The target was a putative pterin-4-alpha-carbinolamine dehydratase from Alphaproteobacteria: MAREKLGQEELKSALDALGGWTLAADGLSMQRSFVFKNFSEAFAFMTRVAMAAEQLDHHPDWSNVYKTVDVTLNTHDAGGLTELDFKLAKRINSYFGS

The starting binder was a 123-residue nanobody: DVQLVESGGGLVQPGGSLRLSCAASGFTVIDATMGWFRQAPGKEREFIGAITSRSDKIFYAISEKGRFTISRDNSKNTLYLQMNSLRPEDTAVYYCAKRPYGPGNAPEVYDYWGQGTLVTVSS

In silico complex, binder last:
Amino acid sequence: MAREKLGQEELKSALDALGGWTLAADGLSMQRSFVFKNFSEAFAFMTRVAMAAEQLDHHPDWSNVYKTVDVTLNTHDAGGLTELDFKLAKRINSYFGS
Amino acid sequence: DVQLVESGGGLVQPGGSLRLSCAASGFTVIDATMGWFRQAPGKEREFIGAITSRSDKIFYAISEKGRFTISRDNSKNTLYLQMNSLRPEDTAVYYCAKRPYGPGNAPEVYDYWGQGTLVTVSS
């Protein structure tokens, strides 16, 4: 999996295509909040995300309070955002609608 | 009693600038995540950006394209939104909001809201 930091044009294009994620002002991380019907749905979502993160060997910085899940992604070793962040974020987005 | 009071809205011409303020009481702004949202007529509340609790980490919606800047003045317990290069599509009611901690780009994760301040961008 690519761990190289994305260039500015790649980053802009990837964020536009991804949808729903917010870029940190320093450009080194991105965040999205997910709201569910109840705790069971939030936890099921986190379980699916955890399995995807394990497969990609790329893990989110996240928290859960009741029916909300806040997710932040970056690639620590690259000092910023990489294709891995976007691959995981795309998977995460697909679990939110299903 | 937690209260948030936005101010600084008004009529501005396209290309102009405006600084909104959000005066907070009942808590200390550095101890909370503070966000800015806006709502145009007939639309849902749209996330603008947030500054996280106990840090200077700021998140901005990609749609702002670097025109807006969030800051806070801890000595005045006030959050600011500096808006530059304003366009007619920026016309909306602007709200500040508070949550305990962590970044959040969805209105549902914020606990307290101000009443809003109207910004109208028109020539």
């Amino acid at each position: 999996m690519a761990r190289e930091k994305l260039g500015q044009e790649e980053l802009k294009s990837a964020l536009d295509a991804l949808g729903g994620w917010t870029l940190a002002a320093d450009g080194l991380s991105m965040q999205r909040s997910f709201v569910f019907k109840n705790f069971s749905e939030a936890f099921a979502f986190m379980t699916r995300v955890a399995m995807a993160a394990e497969q990609l060997d790329h893990h989110p910085d996240w928290s859960n309070v009741y029916k909300t899940v806040d997710v932040t992604l970056n690639t620590h070793d690259a000092g910023g955002l990489t294709e891995l962040d976007f691959k995981l974020a795309k998977r995460i987005n697909s679990y939110f609608g299903s | 009693d937690v209260q948030l009071v936005e101010s600084g809205g008004g009529l501005v011409q396209p290309g102009g600038s405006l600084r909104l303020s959000c005066a907070a009481s009942g808590f200390t702004v550095i101890d909370a995540t503070m966000g800015w949202f806006r709502q145009a007529p007939g639309k849902e509340r749209e996330f603008i950006g947030a500054i996280t609790s106990r840090s200077d980490k700021i998140f901005y919606a990609i749609s702002e394209k670097g025109r807006f800047t969030i800051s806070r003045d801890n000595s005045k317990n006030t959050l600011y939104l500096q808006m530059n290069s304003l366009r007619p599509e920026d016309t909306a009611v602007y709200y500040c909001a508070k949550r305990p901690y962590g970044p959040g780009n969805a209105p549902e994760v914020y606990d307290y809201w101000g009443q809003g301040t109207l910004v109208t961008v028109s020539s």

The site lay mostly on the target's beta strands, around Thr22 to Ala24, Ser29 to Val35, Thr68 and Asp70. The nanobody's CDR2 and nearby framework met the stretch from Thr22 to Ala25, while CDR3 reached across Gln31, Ser33 and Asp70. Numbering here is sequential along each chain and follows no antibody scheme. All structures and binding changes were predicted by computer, with nothing measured in the lab.

## Variant 1: F59L, N105H and A106I

With F59L, N105H and A106I, predicted binding suffered badly. The binder's Phe59 had rested against target Leu23, Ala24, Met30 and Gln31, and its Asn105 had hydrogen bonded to the target backbone at Gly20, Gln31 and Ser33. Neighbouring Ala106 had only grazed the surface. The variant could not be placed reliably, so its new contacts were unknown and no single swap could be blamed.

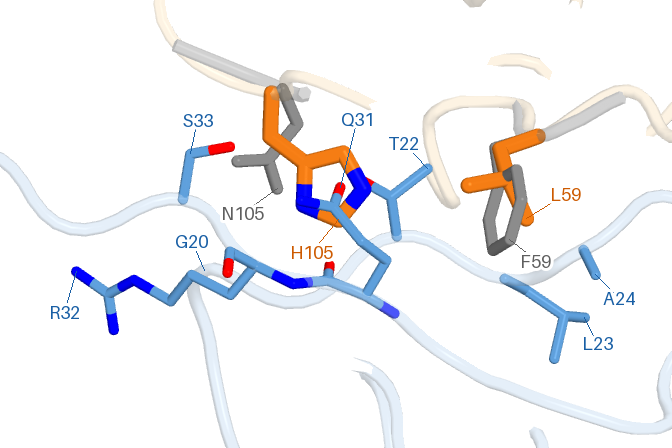
N105H and F59L laid onto the earlier pose, with old side chains in gray, new ones in orange, and target residues including Thr22, Leu23 and Gln31 in blue. Here and below, any dashes link polar atoms that lie close in one sampled model; some don't hold up in repeat predictions, and the text doesn't count them.

## Variant 2: P103F

Given P103F in CDR3, the binder was expected to bind far less readily. Pro103 had leaned on target Gln31 and hydrogen bonded to it through the backbone. With phenylalanine, no dependable complex emerged. Proline restricts a loop's shape, and this loop, as it stood, may not have accommodated a larger, less constrained residue.

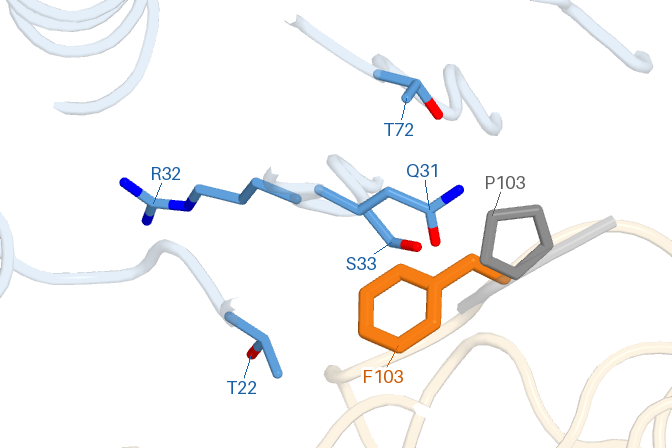
P103F beside target Gln31, Ser33 and Thr72.

## Variant 3: G104E

The model suggested that G104E greatly hindered recognition of the target. Gly104 in CDR3 had lightly brushed target Gln31, Ser33 and Asp70, and the variant's position was left uncertain. Glutamate plausibly crowded a tight spot while bringing a negative charge near Asp70.

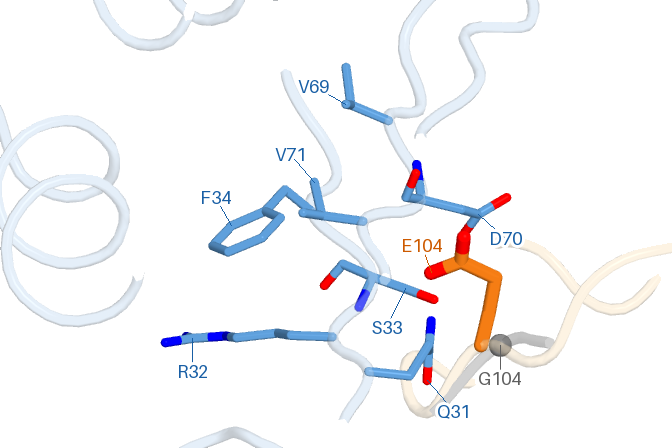
G104E laid onto the earlier pose, near target Gln31, Ser33 and Asp70.

## Variant 4: R99I

As for R99I, predicted binding fell sharply. Arg99 in CDR3 had formed a salt bridge with target Asp70. Isoleucine is short and uncharged and cannot make that pairing, which may be why the model found no convincing arrangement.

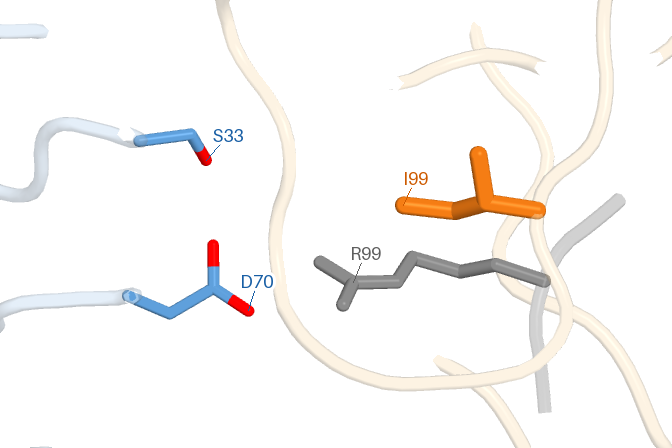
R99I with target Ser33 and Asp70.

## Variant 5: F59Q

Carrying F59Q, the nanobody was predicted to bind much less readily. The ring of Phe59 in CDR2 had covered a patch spanning target Leu23, Ala24, Met30 and Gln31. Flexible, polar glutamine was probably a poor substitute for that flat, nonpolar face, and no trustworthy contacts could be assigned to it.

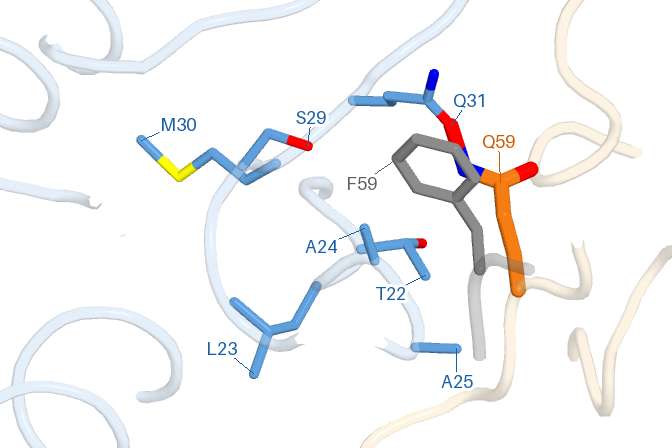
F59Q against target Leu23, Ala24, Met30 and Gln31.

## Variant 6: A32Y

Modelling indicated that A32Y left recognition about the same. Neither alanine nor tyrosine at this CDR1 position kept up a contact with the target, so the extra bulk apparently had room but little to do. The swap was set aside, and the starting sequence remained the best design so far.

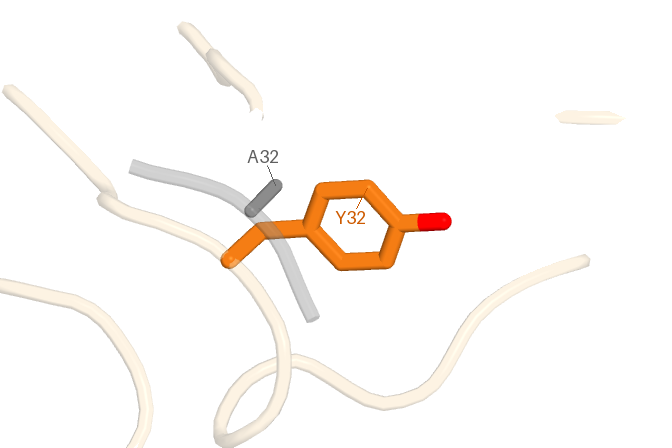
A32Y, with no target residue close enough to draw.

## Variant 7: K57H, F59H and P103H

In the case of K57H, F59H and P103H, computed binding suffered heavily. The binder's Lys57 had hydrogen bonded to target Ser29, while its Phe59 and Pro103 had both lain against target Gln31. Histidine is shorter than lysine, more polar than phenylalanine and less restrictive than proline. Any of these differences could have mattered, and the complex was too uncertain to separate them.

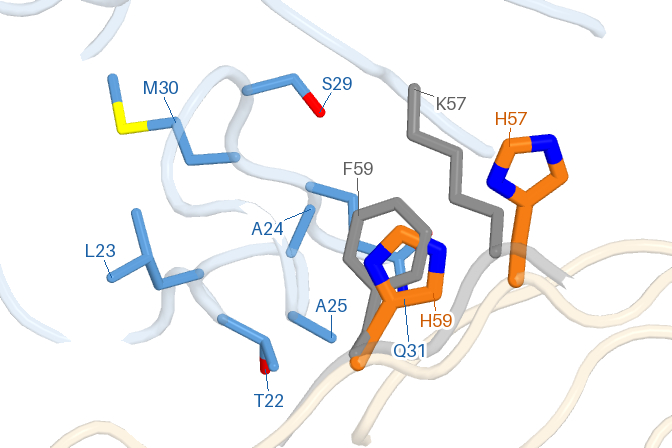
F59H and K57H near target Ala24, Ser29 and Gln31.

## Variant 8: T33W

After T33W, the binder was expected to bind less readily, a clear setback though short of a collapse. Neither threonine nor tryptophan at this CDR1 position touched the target consistently, so the contacts did not explain the loss.

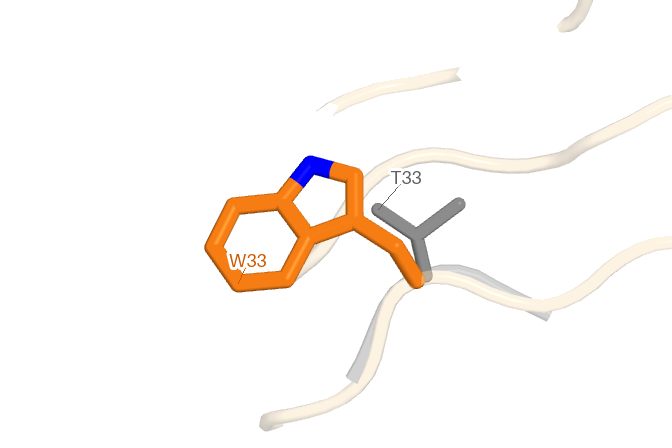
T33W, with no target residue near enough to show.

## Variant 9: N105L, A106N and E108I

The model suggested that N105L, A106N and E108I together severely hindered recognition. In CDR3, Glu108 had rested on target Val35, with Ala106 just reaching it too. Leucine is close to asparagine in size but lacks the amide through which Asn105 had bonded to the target backbone. That was a plausible cause, though three swaps and an unresolved complex left the matter open.

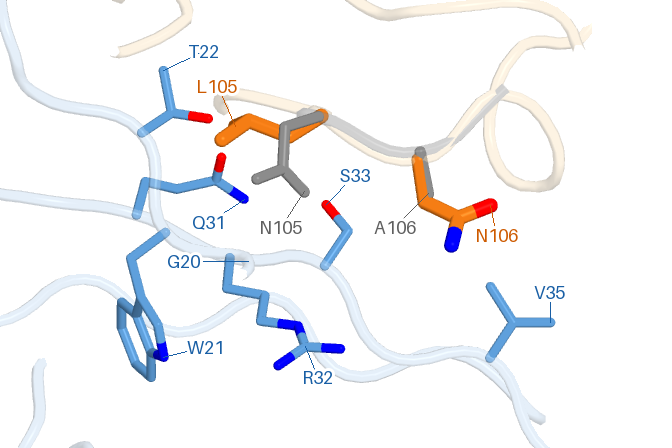
N105L and A106N laid onto the earlier pose, near target Gly20, Ser33 and Val35.

## Variant 10: K57H, I58F and N105R

With K57H, I58F and N105R, predicted binding dropped steeply, and the binder had no reliable placement. Its Ile58 had paired backbone to backbone with target Ala25, a bond that phenylalanine could in principle keep. The side-chain hydrogen bonds of its Lys57 and Asn105 looked more vulnerable, since their replacements differ in reach.

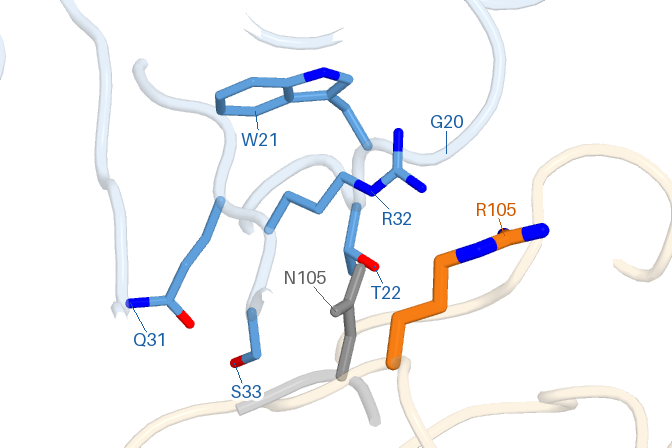
N105R among target Gly20, Thr22, Gln31 and Ser33.

## Variant 11: A32Y, P103F and V109A

Given A32Y, P103F and V109A, the nanobody was predicted to bind more readily, and this became the best design so far. Phe103 still lay against target Gln31, but its backbone now hydrogen bonded to Ser33 and Asp70 as well as Gln31. Unlike proline, phenylalanine has a backbone NH to donate, which may have helped. The binder's Val109 had pressed on target Ser33 and Thr68, whereas Ala109 only skimmed Val35 and Thr68. Tyr32 in CDR1 made no lasting contact.

Elsewhere in CDR3, Tyr101 gained contact with target Val65, and Ala106 settled against target Ser33. Asn105 gave up its bonds to target Gln31 and its contact with Arg32. Since P103F alone had fared badly and A32Y alone had changed little, the effect of a swap seemed to depend on its company.

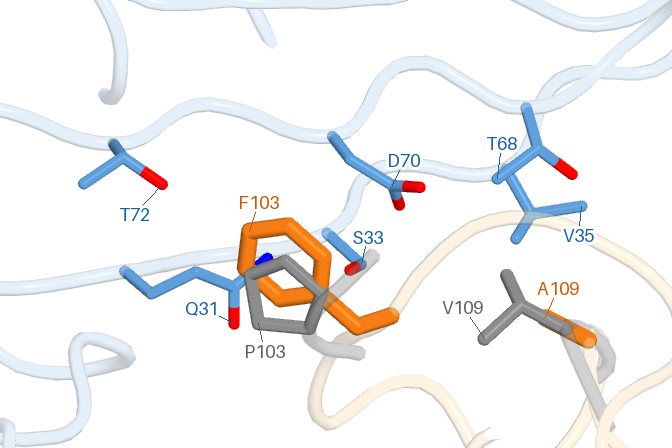
P103F and V109A with target Gln31, Ser33, Val35, Thr68 and Asp70.

## Variant 12: F103L, G104S and N105F

Modelling suggested that F103L, G104S and N105F strongly hindered recognition compared with the new best design. This stretch of CDR3 had supplied hydrogen bonds to target Gly20, Gln31, Ser33 and Asp70. The swaps removed a ring at 103, glycine's flexibility at 104 and an amide at 105, and no credible structure showed which loss counted most.

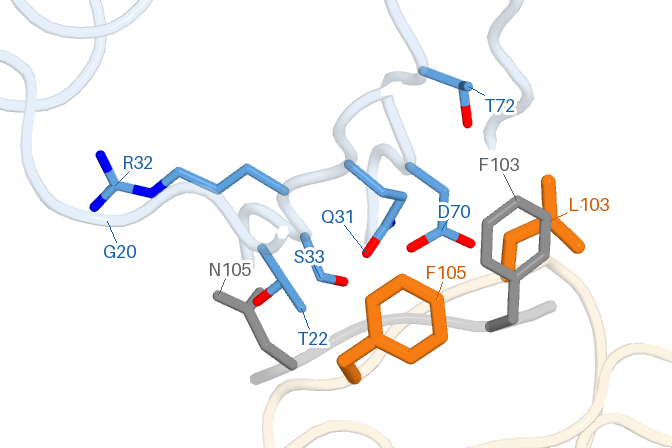
F103L and N105F near target Gly20, Gln31, Ser33 and Asp70.

## Variant 13: A109V

As for A109V, predicted binding suffered greatly. Ala109 had made only glancing contact with target Val35 and Thr68, yet restoring the original valine left the binder without a dependable fit. This isolated alanine as important alongside the binder's Tyr32 and Phe103. Valine had been acceptable with Pro103, so the smaller residue may have given the altered loop room to settle.

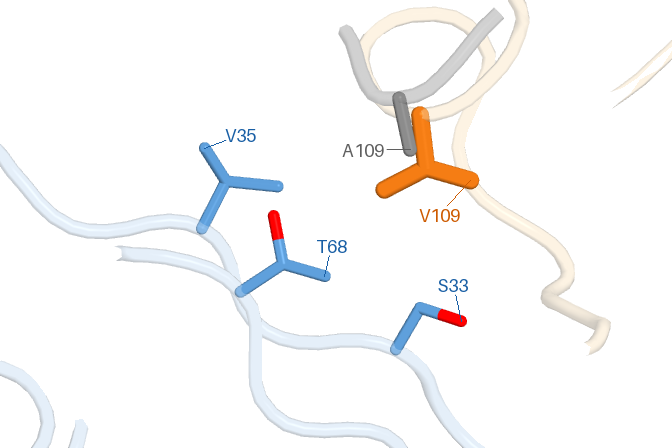
A109V beside target Ser33, Val35 and Thr68.

## Variant 14: T52V

Carrying T52V, the binder was expected to bind more readily, and the swap joined A32Y, P103F and V109A in the best design so far. Neither residue at this CDR2 position held a contact with the target, so the contacts offered no explanation. Valine keeps threonine's branched shape but trades a hydroxyl for a methyl, which might have improved packing within the nanobody.

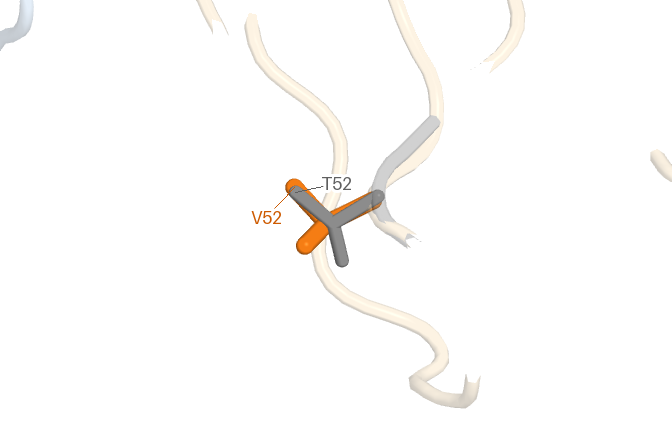
T52V, with no target residue within drawing range.

## Variant 15: G102L

The model indicated that G102L, added to that design, greatly hindered recognition. Gly102 in CDR3 had just reached target Asp70, and the leucine version could not be positioned with confidence. A bulky nonpolar group may have crowded this acidic residue, or the loop may have needed backbone angles that suit glycine.

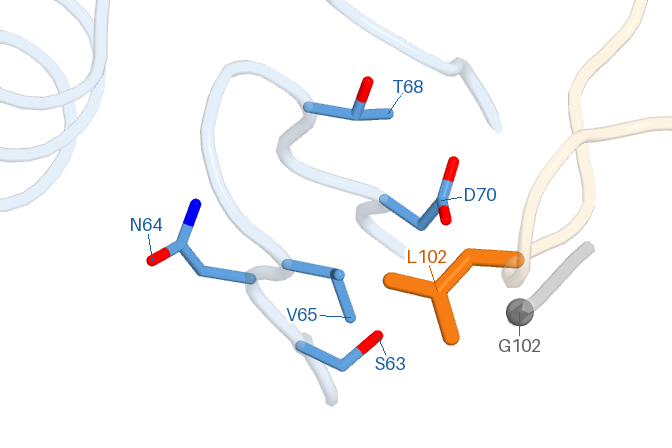
G102L near target Val65, Thr68 and Asp70.

## Variant 16: G102S, G104A and E108D

With G102S, G104A and E108D, computed binding fell a long way, and the complex became uncertain. The binder's Gly102 had grazed target Asp70, its Gly104 had skirted Gln31 and Ser33, and its Glu108 had leaned on Val35. Even small side chains may have been too much at the glycines, although the shorter reach of aspartate could also have contributed.

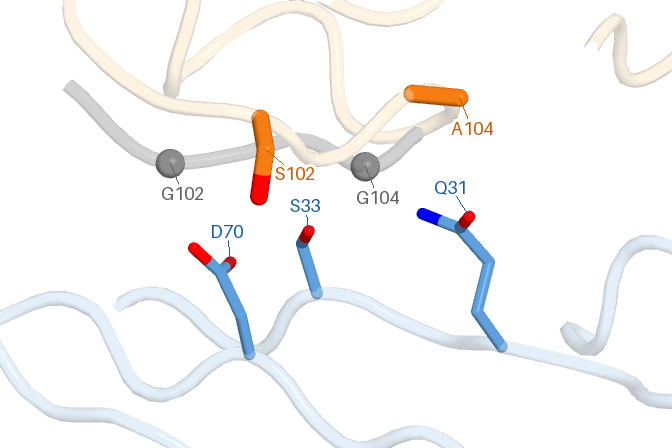
G104A and G102S with target Gln31, Ser33 and Asp70.

## Variant 17: I58V, A106N and A109L

After I58V, A106N and A109L, the nanobody was predicted to bind far less readily, with no clear seat on the target. Valine could in principle have kept the backbone bond from position 58 to target Ala25. The other swaps enlarged alanines lying against target Ser33 and near Val35 and Thr68. Crowding at 109 would fit the A109V result, but this variant did not isolate it.

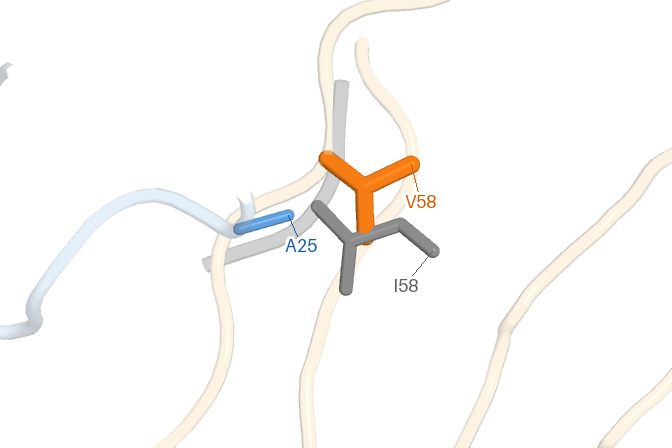
I58V beside target Ala25.

## Variant 18: N105T

The model suggested that N105T severely hindered recognition. The side chain of Asn105 had hydrogen bonded to the backbone of target Gly20 and Ser33 while resting on Thr22. Threonine is also polar, but it is shorter and branched and probably could not span those partners. Its own contacts could not be established.

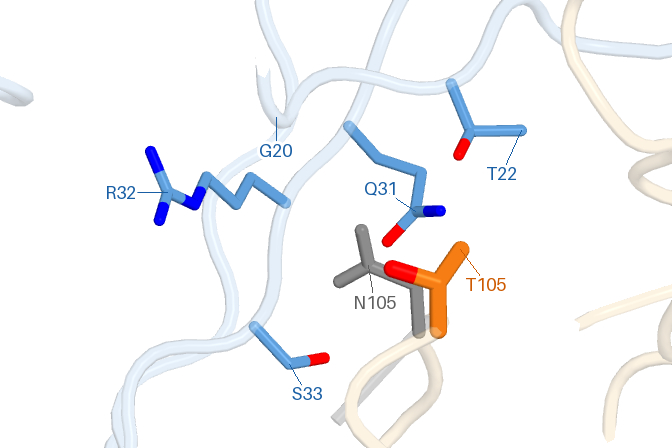
N105T among target Gly20, Thr22 and Ser33.

## Variant 19: N105D

In the case of N105D, predicted binding again suffered badly, leaving no reliable complex. Aspartate has nearly the shape of asparagine but replaces the hydrogen-donating NH2 with a charged oxygen. That suggested the target backbone around Gly20 and Ser33 needed a neutral donor.

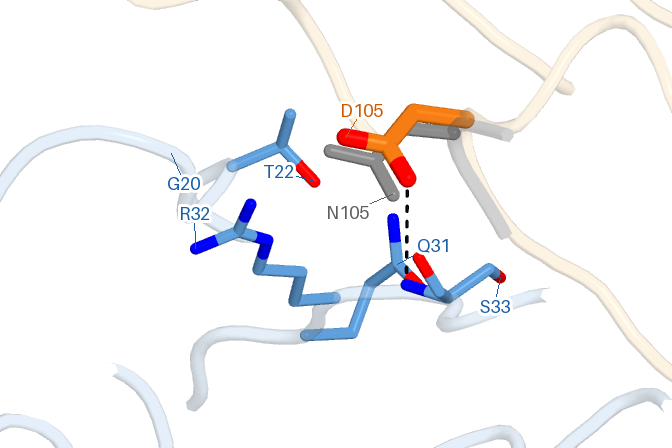
N105D among target Gly20, Thr22 and Ser33.

## The final design

The best design overall was variant 14, which carried A32Y, T52V, P103F and V109A: DVQLVESGGGLVQPGGSLRLSCAASGFTVIDYTMGWFRQAPGKEREFIGAIVSRSDKIFYAISEKGRFTISRDNSKNTLYLQMNSLRPEDTAVYYCAKRPYGFGNAPEAYDYWGQGTLVTVSS

It was predicted to bind far better than the start, with moderate confidence in the modelled interface.

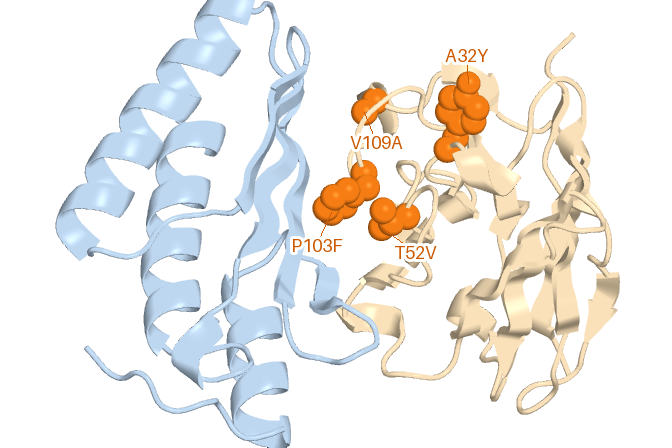
The whole final complex, with the target in pale blue, the binder in pale orange and the side chains that differ from the start as orange spheres.

## What this target wants from a binder

Around CDR2, the predictions favored a nonpolar ring at binder position 59, covering target Thr22 to Ala24, Met30 and Gln31. On either side, the backbones of binder Ile58 and Tyr60 bonded to target Ala25 and Leu23. In the final complex, binder Lys57 formed a salt bridge with target Asp26, and framework Phe47 and Ile62 met target Thr22 and Leu15, though none of these supporting residues was tested alone.

In CDR3, the predictions favored a positive arginine at 99 for target Asp70, and asparagine's neutral amide at 105 for the target backbone. Phenylalanine at 103 was favored only in designs that also had the small alanine at 109. Away from direct contact, valine was preferred to threonine at 52, while tyrosine at 32 showed no benefit by itself.

The predictions argued against replacing the glycines at 102 and 104, putting a polar residue at 59 or tryptophan at 33, and exchanging Asn105 even for a close chemical relative.